The target was the cytotoxic translational repressor of a toxin-antitoxin stability system from Actinomycetota.

Target sequence: MKFDRTPAFRREAARLPQEHLELFKDVVRNHLLPALNAGAHRGETPWPKRLRIHKLQDHDVYSLTWNFASPDGRATFSFMADDQGEPVLIWRRIGSHAIYHDP

Starting minibinder: LFDFDRLSRRDWRRLKRLYRRWLRRPSRRNRRRAIRLALRLLGVPDREGDDLFFSMQWYFDIQGDQRPD

Co-folded model of the target and the binder:
């Protein structure tokens, strides 16, 4: 699975404490990426329950919860196709629950 | 979209080595060296350098030891 991100995600990730950003990357590597490789985004396996992943209604935008000490971290993502037709996961926002204002 | 999986095995290993050198010693010189190699290998303009380095960190931190064929 290839990843890309929006400018908003890049700015927001740069503002996270490094410890929190490393935790987010560990969650992606150890929990999200295996589920994607097993076809979770195609409905072939369930998403990891601890991440509370769900698709926002009528949009191709997903919400993910990853734990900080407090408050719980949130991230949103969508899918696009690359120039070869292969799926790309686009990170849209990262931060607190406030990102749901414009996910 | 920066596609690191399109690199030859040799170029991929070279870029990974420069990234890991920066990871071990985060300096402006080591960062610049990794960016310059990546820009050249991927054929992207210099103005993309900071975005490219962010994508490089993401790629190697998540996928870098497990390159698909």
């Amino acid at each position: 699975m290839k990843f890309d991100r929006t400018p908003a995600f890049r700015r927001e990730a740069a503002r996270l404490p490094q410890e929190h950003l490393e935790l987010f990357k560990d969650v992606v590597r150890n929990h999200l990426l295996p589920a994607l490789n097993a076809g979770a985004h195609r409905g072939e396996t369930p998403w990891p329950k601890r991440l509370r992943i769900h698709k926002l209604q009528d949009h191709d935008v997903y919400s993910l919860t990853w734990n900080f000490a407090s408050p719980d971290g949130r991230a949103t993502f969508s899918f696009m196709a690359d120039d070869q037709g292969e799926p790309v996961l686009i990170w849209r926002r990262i931060g607190s629950h406030a990102i749901y204002h414009d996910p | 979209l920066f596609d690191f999986d399109r690199l030859s095995r040799r170029d991929w290993r070279r870029l990974k080595r420069l990234y890991r050198r920066w990871l071990r010693r985060p300096s402006r010189r080591n960062r610049r060296r990794a960016i310059r190699l990546a820009l050249r290998l991927l054929g992207v303009p210099d103005r993309e350098g900071d975005d490219l380095f962010f994508s490089m960190q993401w790629y190697f931190d998540i996928q870098g030891d497990q390159r698909p064929d």

All structures and outcomes here were computed rather than measured, with each effect judged by comparing predicted interfaces.

## Round 1: Q63W

Q63, in the binder's third helix, hydrogen-bonded to the backbone of target M1. Replacing it with tryptophan reduced predicted binding. The variant could not be placed reliably on the target, so it is only an inference that the large ring fitted poorly where the slim amide had been.

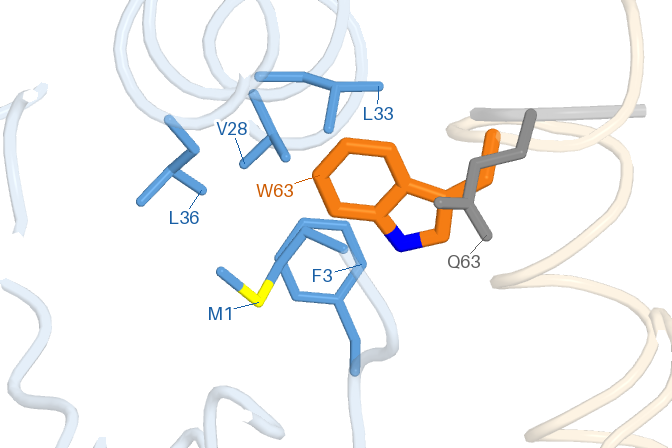
Q63W overlaid on the earlier pose near target M1, F3 and L33, with the old side chain gray, the new one orange and target residues blue. Dashes in these pictures mark polar contacts in a single prediction; the text goes by what most predictions agree on, which may be fewer bonds.

## Round 2: L1Y + D3V

In the binder's N-terminal loop, L1 lay against target D4 and V88, while D3 formed a salt bridge with target K2. Predicted binding was reduced, and no dependable binding mode emerged. Valine cannot keep that salt bridge, though the tyrosine may also have contributed.

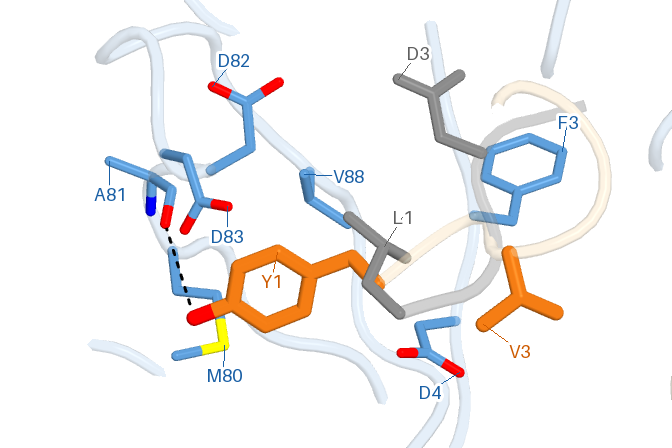
L1Y + D3V, with target residues including F3, D4 and V88.

## Round 3: D61E

Binder D61 rested against target K25 in a salt bridge, made a backbone hydrogen bond to target R29, and sat near the like charge of target E22. Glutamate here reduced predicted binding and left the pose uncertain. Since the charge was the same, the extra length may have been the problem.

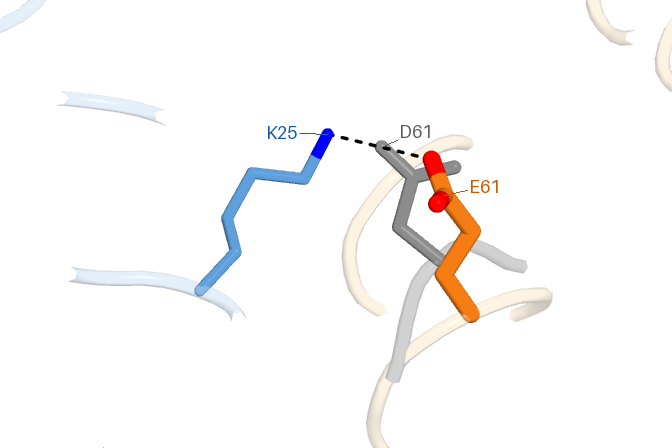
D61E beside target K25.

## Round 4: I62W

Binder I62 nestled against K25, V28 and R29 on a target helix. With tryptophan, predicted binding was reduced and the complex was poorly defined. The indole was probably too bulky for a spot where two helices meet.

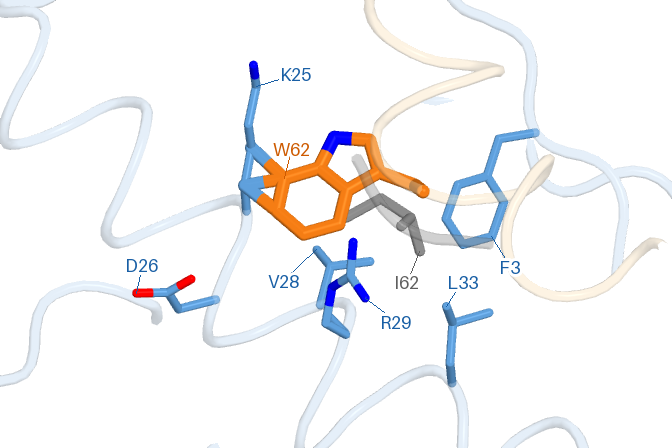
I62W among target residues including K25, V28 and R29.

## Round 5: D51N + I62L

This round changed I62 again, along with binder D51, which formed salt bridges with target R5 and R10 and a backbone hydrogen bond to R5. The pair reduced predicted binding, so the starting sequence remained the working design. There was no trustworthy pose to inspect, and either the lost charge or leucine's different branching could have been responsible.

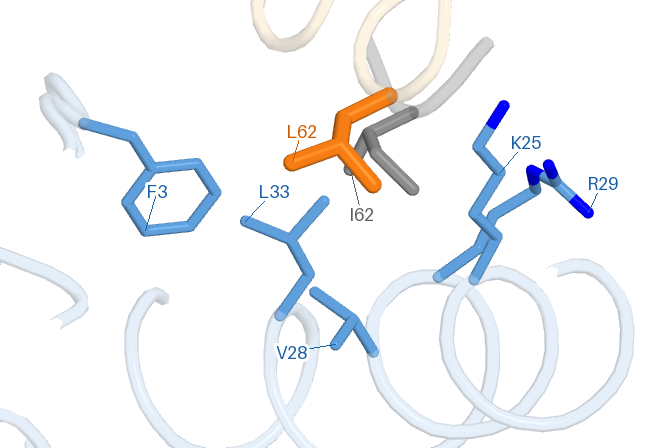
I62L shown with target F3, K25, V28, R29 and L33.

## Round 6: W58M

W58, in the binder's third helix, touched a largely hydrophobic patch made of target F3, F24, K25, V28 and W91. Methionine greatly improved predicted binding, and this variant became the working design.

M58 lay against target F24 and K25, a smaller footprint that does not by itself explain the gain. Plausibly, a flexible nonpolar chain let the helix settle more comfortably than a rigid indole had.

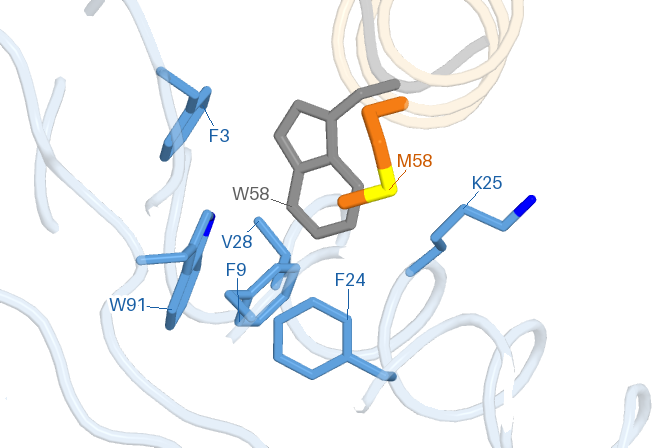
W58M at the patch containing target F3, F9, F24, K25, V28 and W91.

## Round 7: F54D

Binder F54 covered target R5, F9, R10 and A13. Predicted binding was sharply reduced by aspartate, and the binder had no well-defined placement. An acid might seem suited to the neighboring arginines, but this position probably needed a ring to cover F9 and the arginines' nonpolar stems.

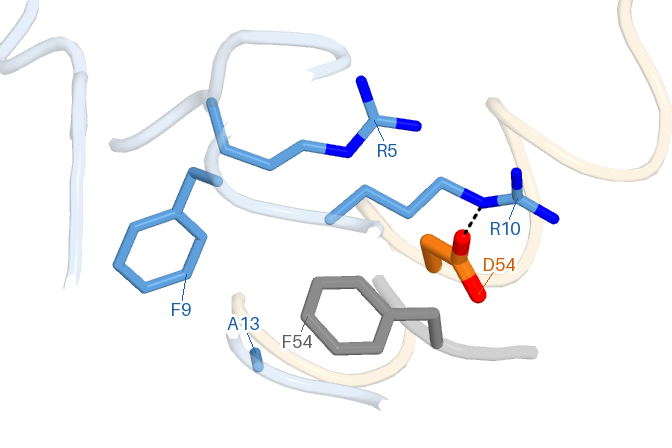
F54D facing target R5, F9, R10 and A13.

## Round 8: D51E + S55D

In the working design, D51 had a salt bridge with target R10 and a backbone hydrogen bond to target R5, and binder S55 also hydrogen-bonded to R5. Together these substitutions left predicted binding much reduced.

Yet E51 lay along R10 and kept the salt bridge, while D55 paired with both arginines. These contacts do not explain the loss, a reminder that extra salt bridges in a model need not make a better interface.

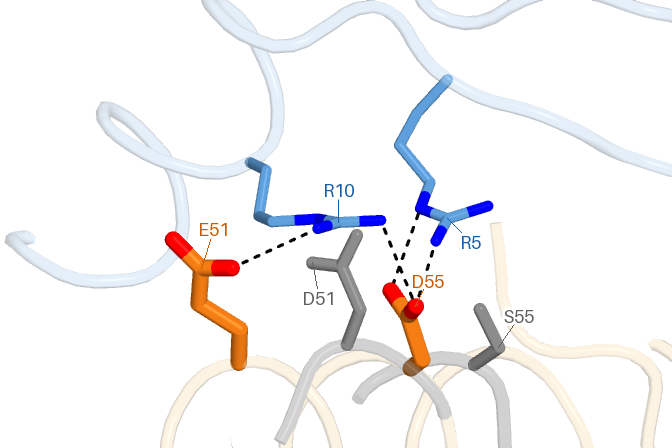
D51E + S55D next to target R5 and R10.

## Round 9: F2L + M58I

Binder F2 only grazed target R5, whereas M58 sat against target F24 and K25. Predicted binding was heavily reduced, with no reliable docking. Isoleucine branches close to the backbone and may have lacked methionine's reach, but its effect cannot be separated from that of F2L.

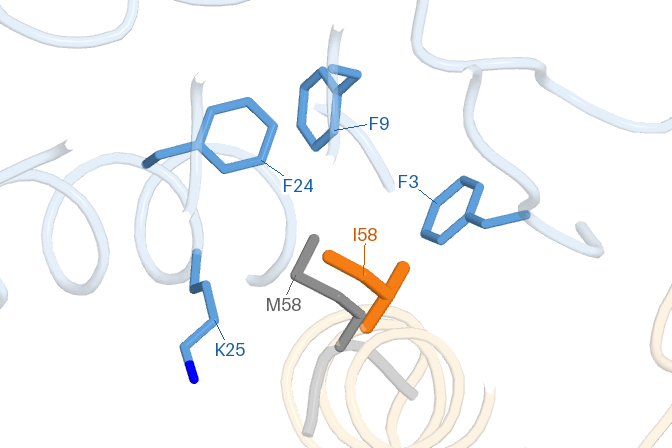
M58I with target F3, F9, F24 and K25.

## Round 10: D51W

Binder D51, the partner of target R5 and R10, was now changed alone. Tryptophan strongly reduced predicted binding and left the binder's position unresolved. Lost charge and added bulk were both likely causes. The earlier asparagine and glutamate variants were also consistent with a preference for a short acid, although each carried another substitution.

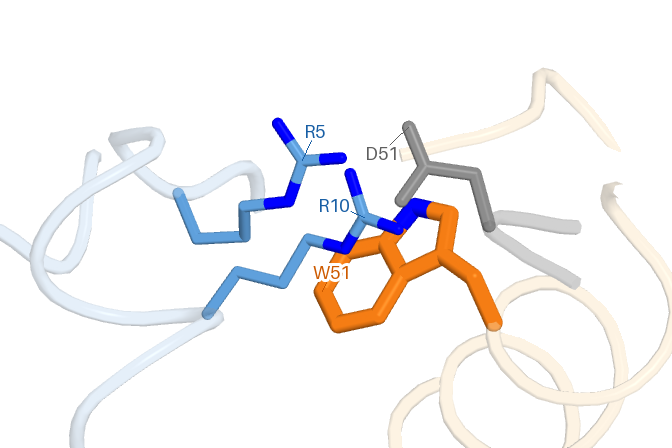
D51W beside target R5 and R10.

## Round 11: M58V

Valine replaced the binder methionine that contacted target F24 and K25. The result was a large reduction in predicted binding, without a credible pose. Taken with the tryptophan and isoleucine variants, this suggested that the site favored a long, unbranched side chain, and that hydrophobicity alone was not enough.

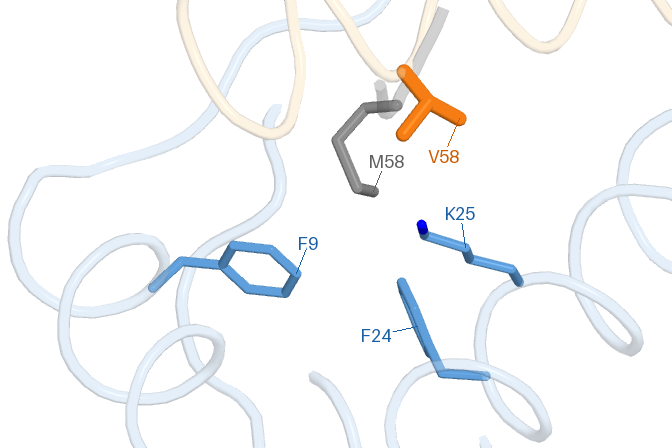
M58V near target F9, F24 and K25.

## Round 12: F54H + D61M

Binder F54 lay across target R5, F9, R10 and A13, and D61 held its salt bridge to target K25. Changing both reduced predicted binding severely, and the arrangement of the chains became uncertain. Histidine offers a smaller, more polar ring and methionine cannot form a salt bridge, so either could have hurt.

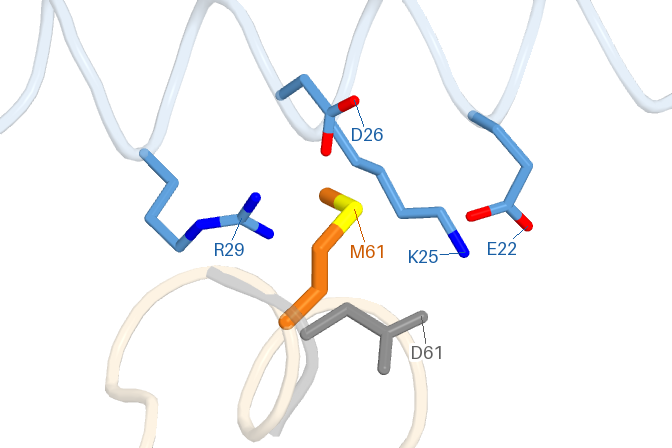
D61M superimposed on the earlier pose, with target E22, K25, D26 and R29.

## Round 13: L1M + L23R

In the working design, L1 touched target D4, while L23, in the binder's first helix, made no consistent contact. Predicted binding improved substantially, and both substitutions joined W58M in the working design.

Binder M1 spread over target K2, F3, D4 and V88. Binder R23 formed a salt bridge with target E22, despite lying near the positive charge of target K25. Broader packing on the target's strands and the new charge pair may both have helped, but neither was tested alone.

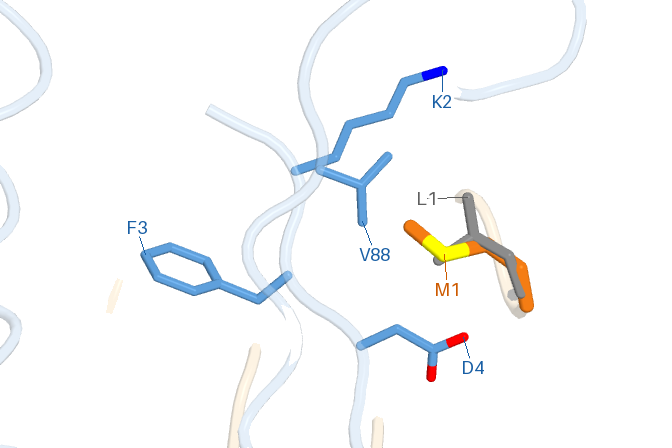
L1M against target K2, F3, D4 and V88.

## Round 14: F54I + Q66Y

Binder F54 still occupied its site around target F9, and Q66, in the binder's C-terminal loop, just brushed target L33 and N37. This combination greatly reduced predicted binding and gave no convincing complex. Loss of the phenyl ring would fit the other results at position 54, though the tyrosine cannot be excluded as a cause.

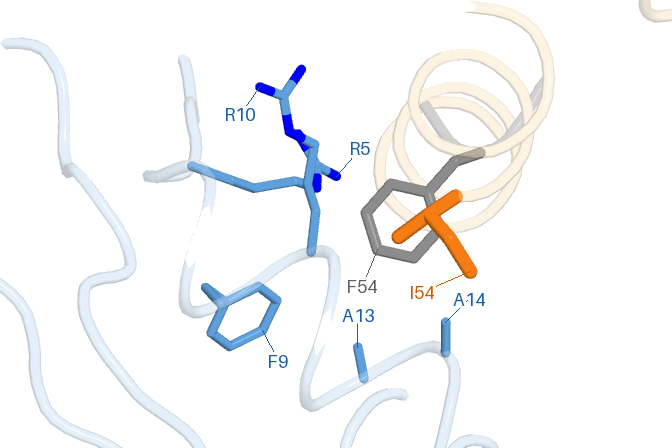
F54I with target R5, F9, R10, A13 and A14.

## Round 15: Q63Y + Q66V

Binder Q63 hydrogen-bonded to the backbone of target M1 and leaned on target F3, while Q66 skimmed target L33 and N37. Predicted binding was reduced by a wide margin.

Y63 kept the glutamine's contacts and added target L33, and V66 made no lasting contact. Elsewhere, binder M58 lost a contact it had by then made with target F9, and binder I62 lost its packing against target K25. The larger ring may have nudged the helix out of place, although V66 could have shared the blame.

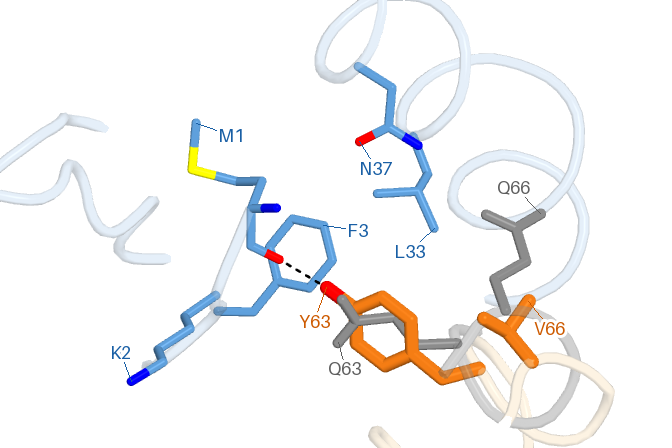
Q63Y + Q66V near target M1, K2, F3, L33 and N37.

## Round 16: Q63L

Here the binder glutamine touching target M1 and F3 was replaced on its own. Leucine reduced predicted binding steeply. The binder adopted a different pose, with L63 against target L21. Leucine's side chain cannot hydrogen-bond, so with the aromatic variants in mind, this position seemed to need something both slim and polar.

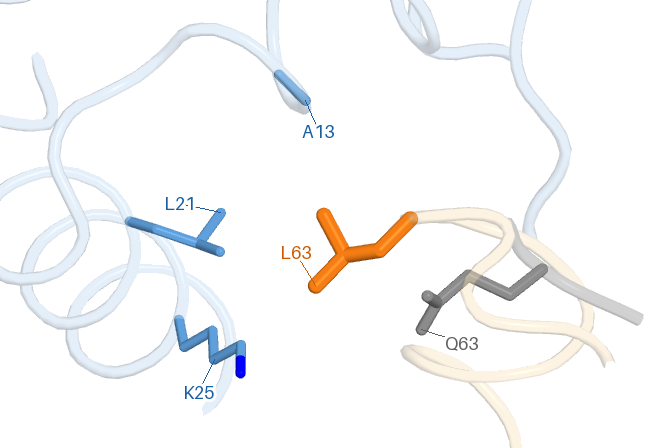
Q63L with the old binder overlaid on the new pose, near target A13, L21 and K25.

## Round 17: F2I + Q66M

Both binder residues were peripheral, with F2 lightly touching target R5 and Q66 at the edge of target L33 and N37. Predicted binding was essentially unchanged, and the substitutions were not carried forward. Neither I2 nor M66 made a persistent contact, suggesting that these positions contributed little.

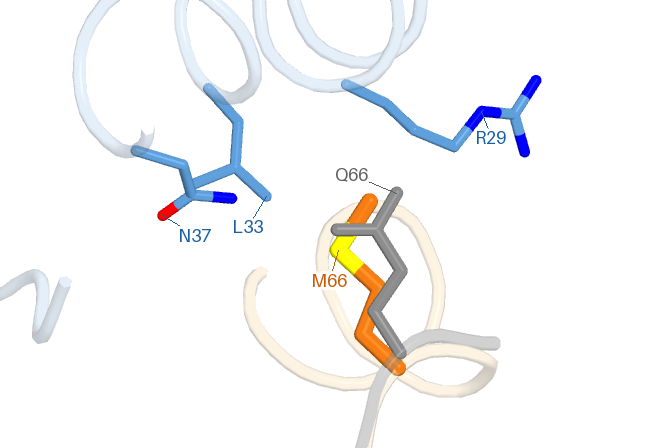
Q66M near target R29, L33 and N37.

## What the predictions favor

The best design overall carried L1M + L23R + W58M. Its predicted binding was greatly improved over the start, and its interface was modelled with confidence.

Final sequence: MFDFDRLSRRDWRRLKRLYRRWRRRPSRRNRRRAIRLALRLLGVPDREGDDLFFSMQMYFDIQGDQRPD

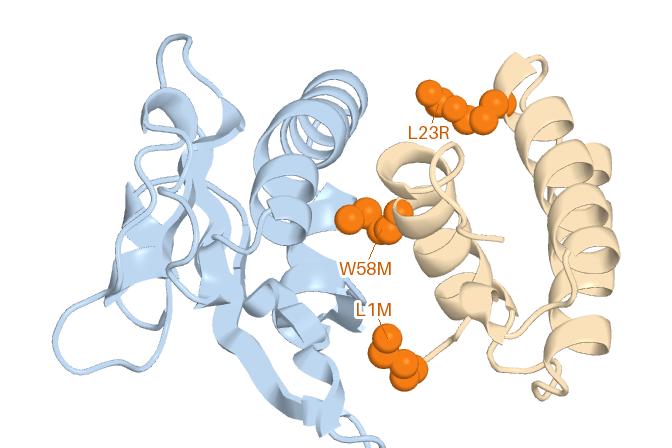
The final complex, with the target pale blue, the binder pale orange and the side chains of L1M + L23R + W58M as orange spheres.

The predictions favor a binder whose third helix presents closely fitted nonpolar side chains: a phenyl ring at 54 over target R5, F9, R10 and A13, a flexible methionine at 58 against target F9, F24 and K25, and a compact isoleucine at 62 against target K25, V28 and R29.

Around that core, they favor modestly sized polar residues. Aspartates at binder 51 and 61 paired with target R10 and K25, serine at 55 hydrogen-bonded to target R5, and glutamine at 63 reached the backbone of target M1. Farther out, methionine at binder 1 and arginine at 23 were favored as a pair, engaging the target's strands and E22, while binder D3 and D65 formed salt bridges with target K2 and R29. Binder positions 2 and 66 appeared more tolerant.

The predictions argue against tryptophan at 51, 58, 62 or 63, a short branched residue at 58, an acid at 54, a longer acid at 61 and leucine at 63. On this target, side-chain fit appeared to matter more than added bulk or extra salt bridges.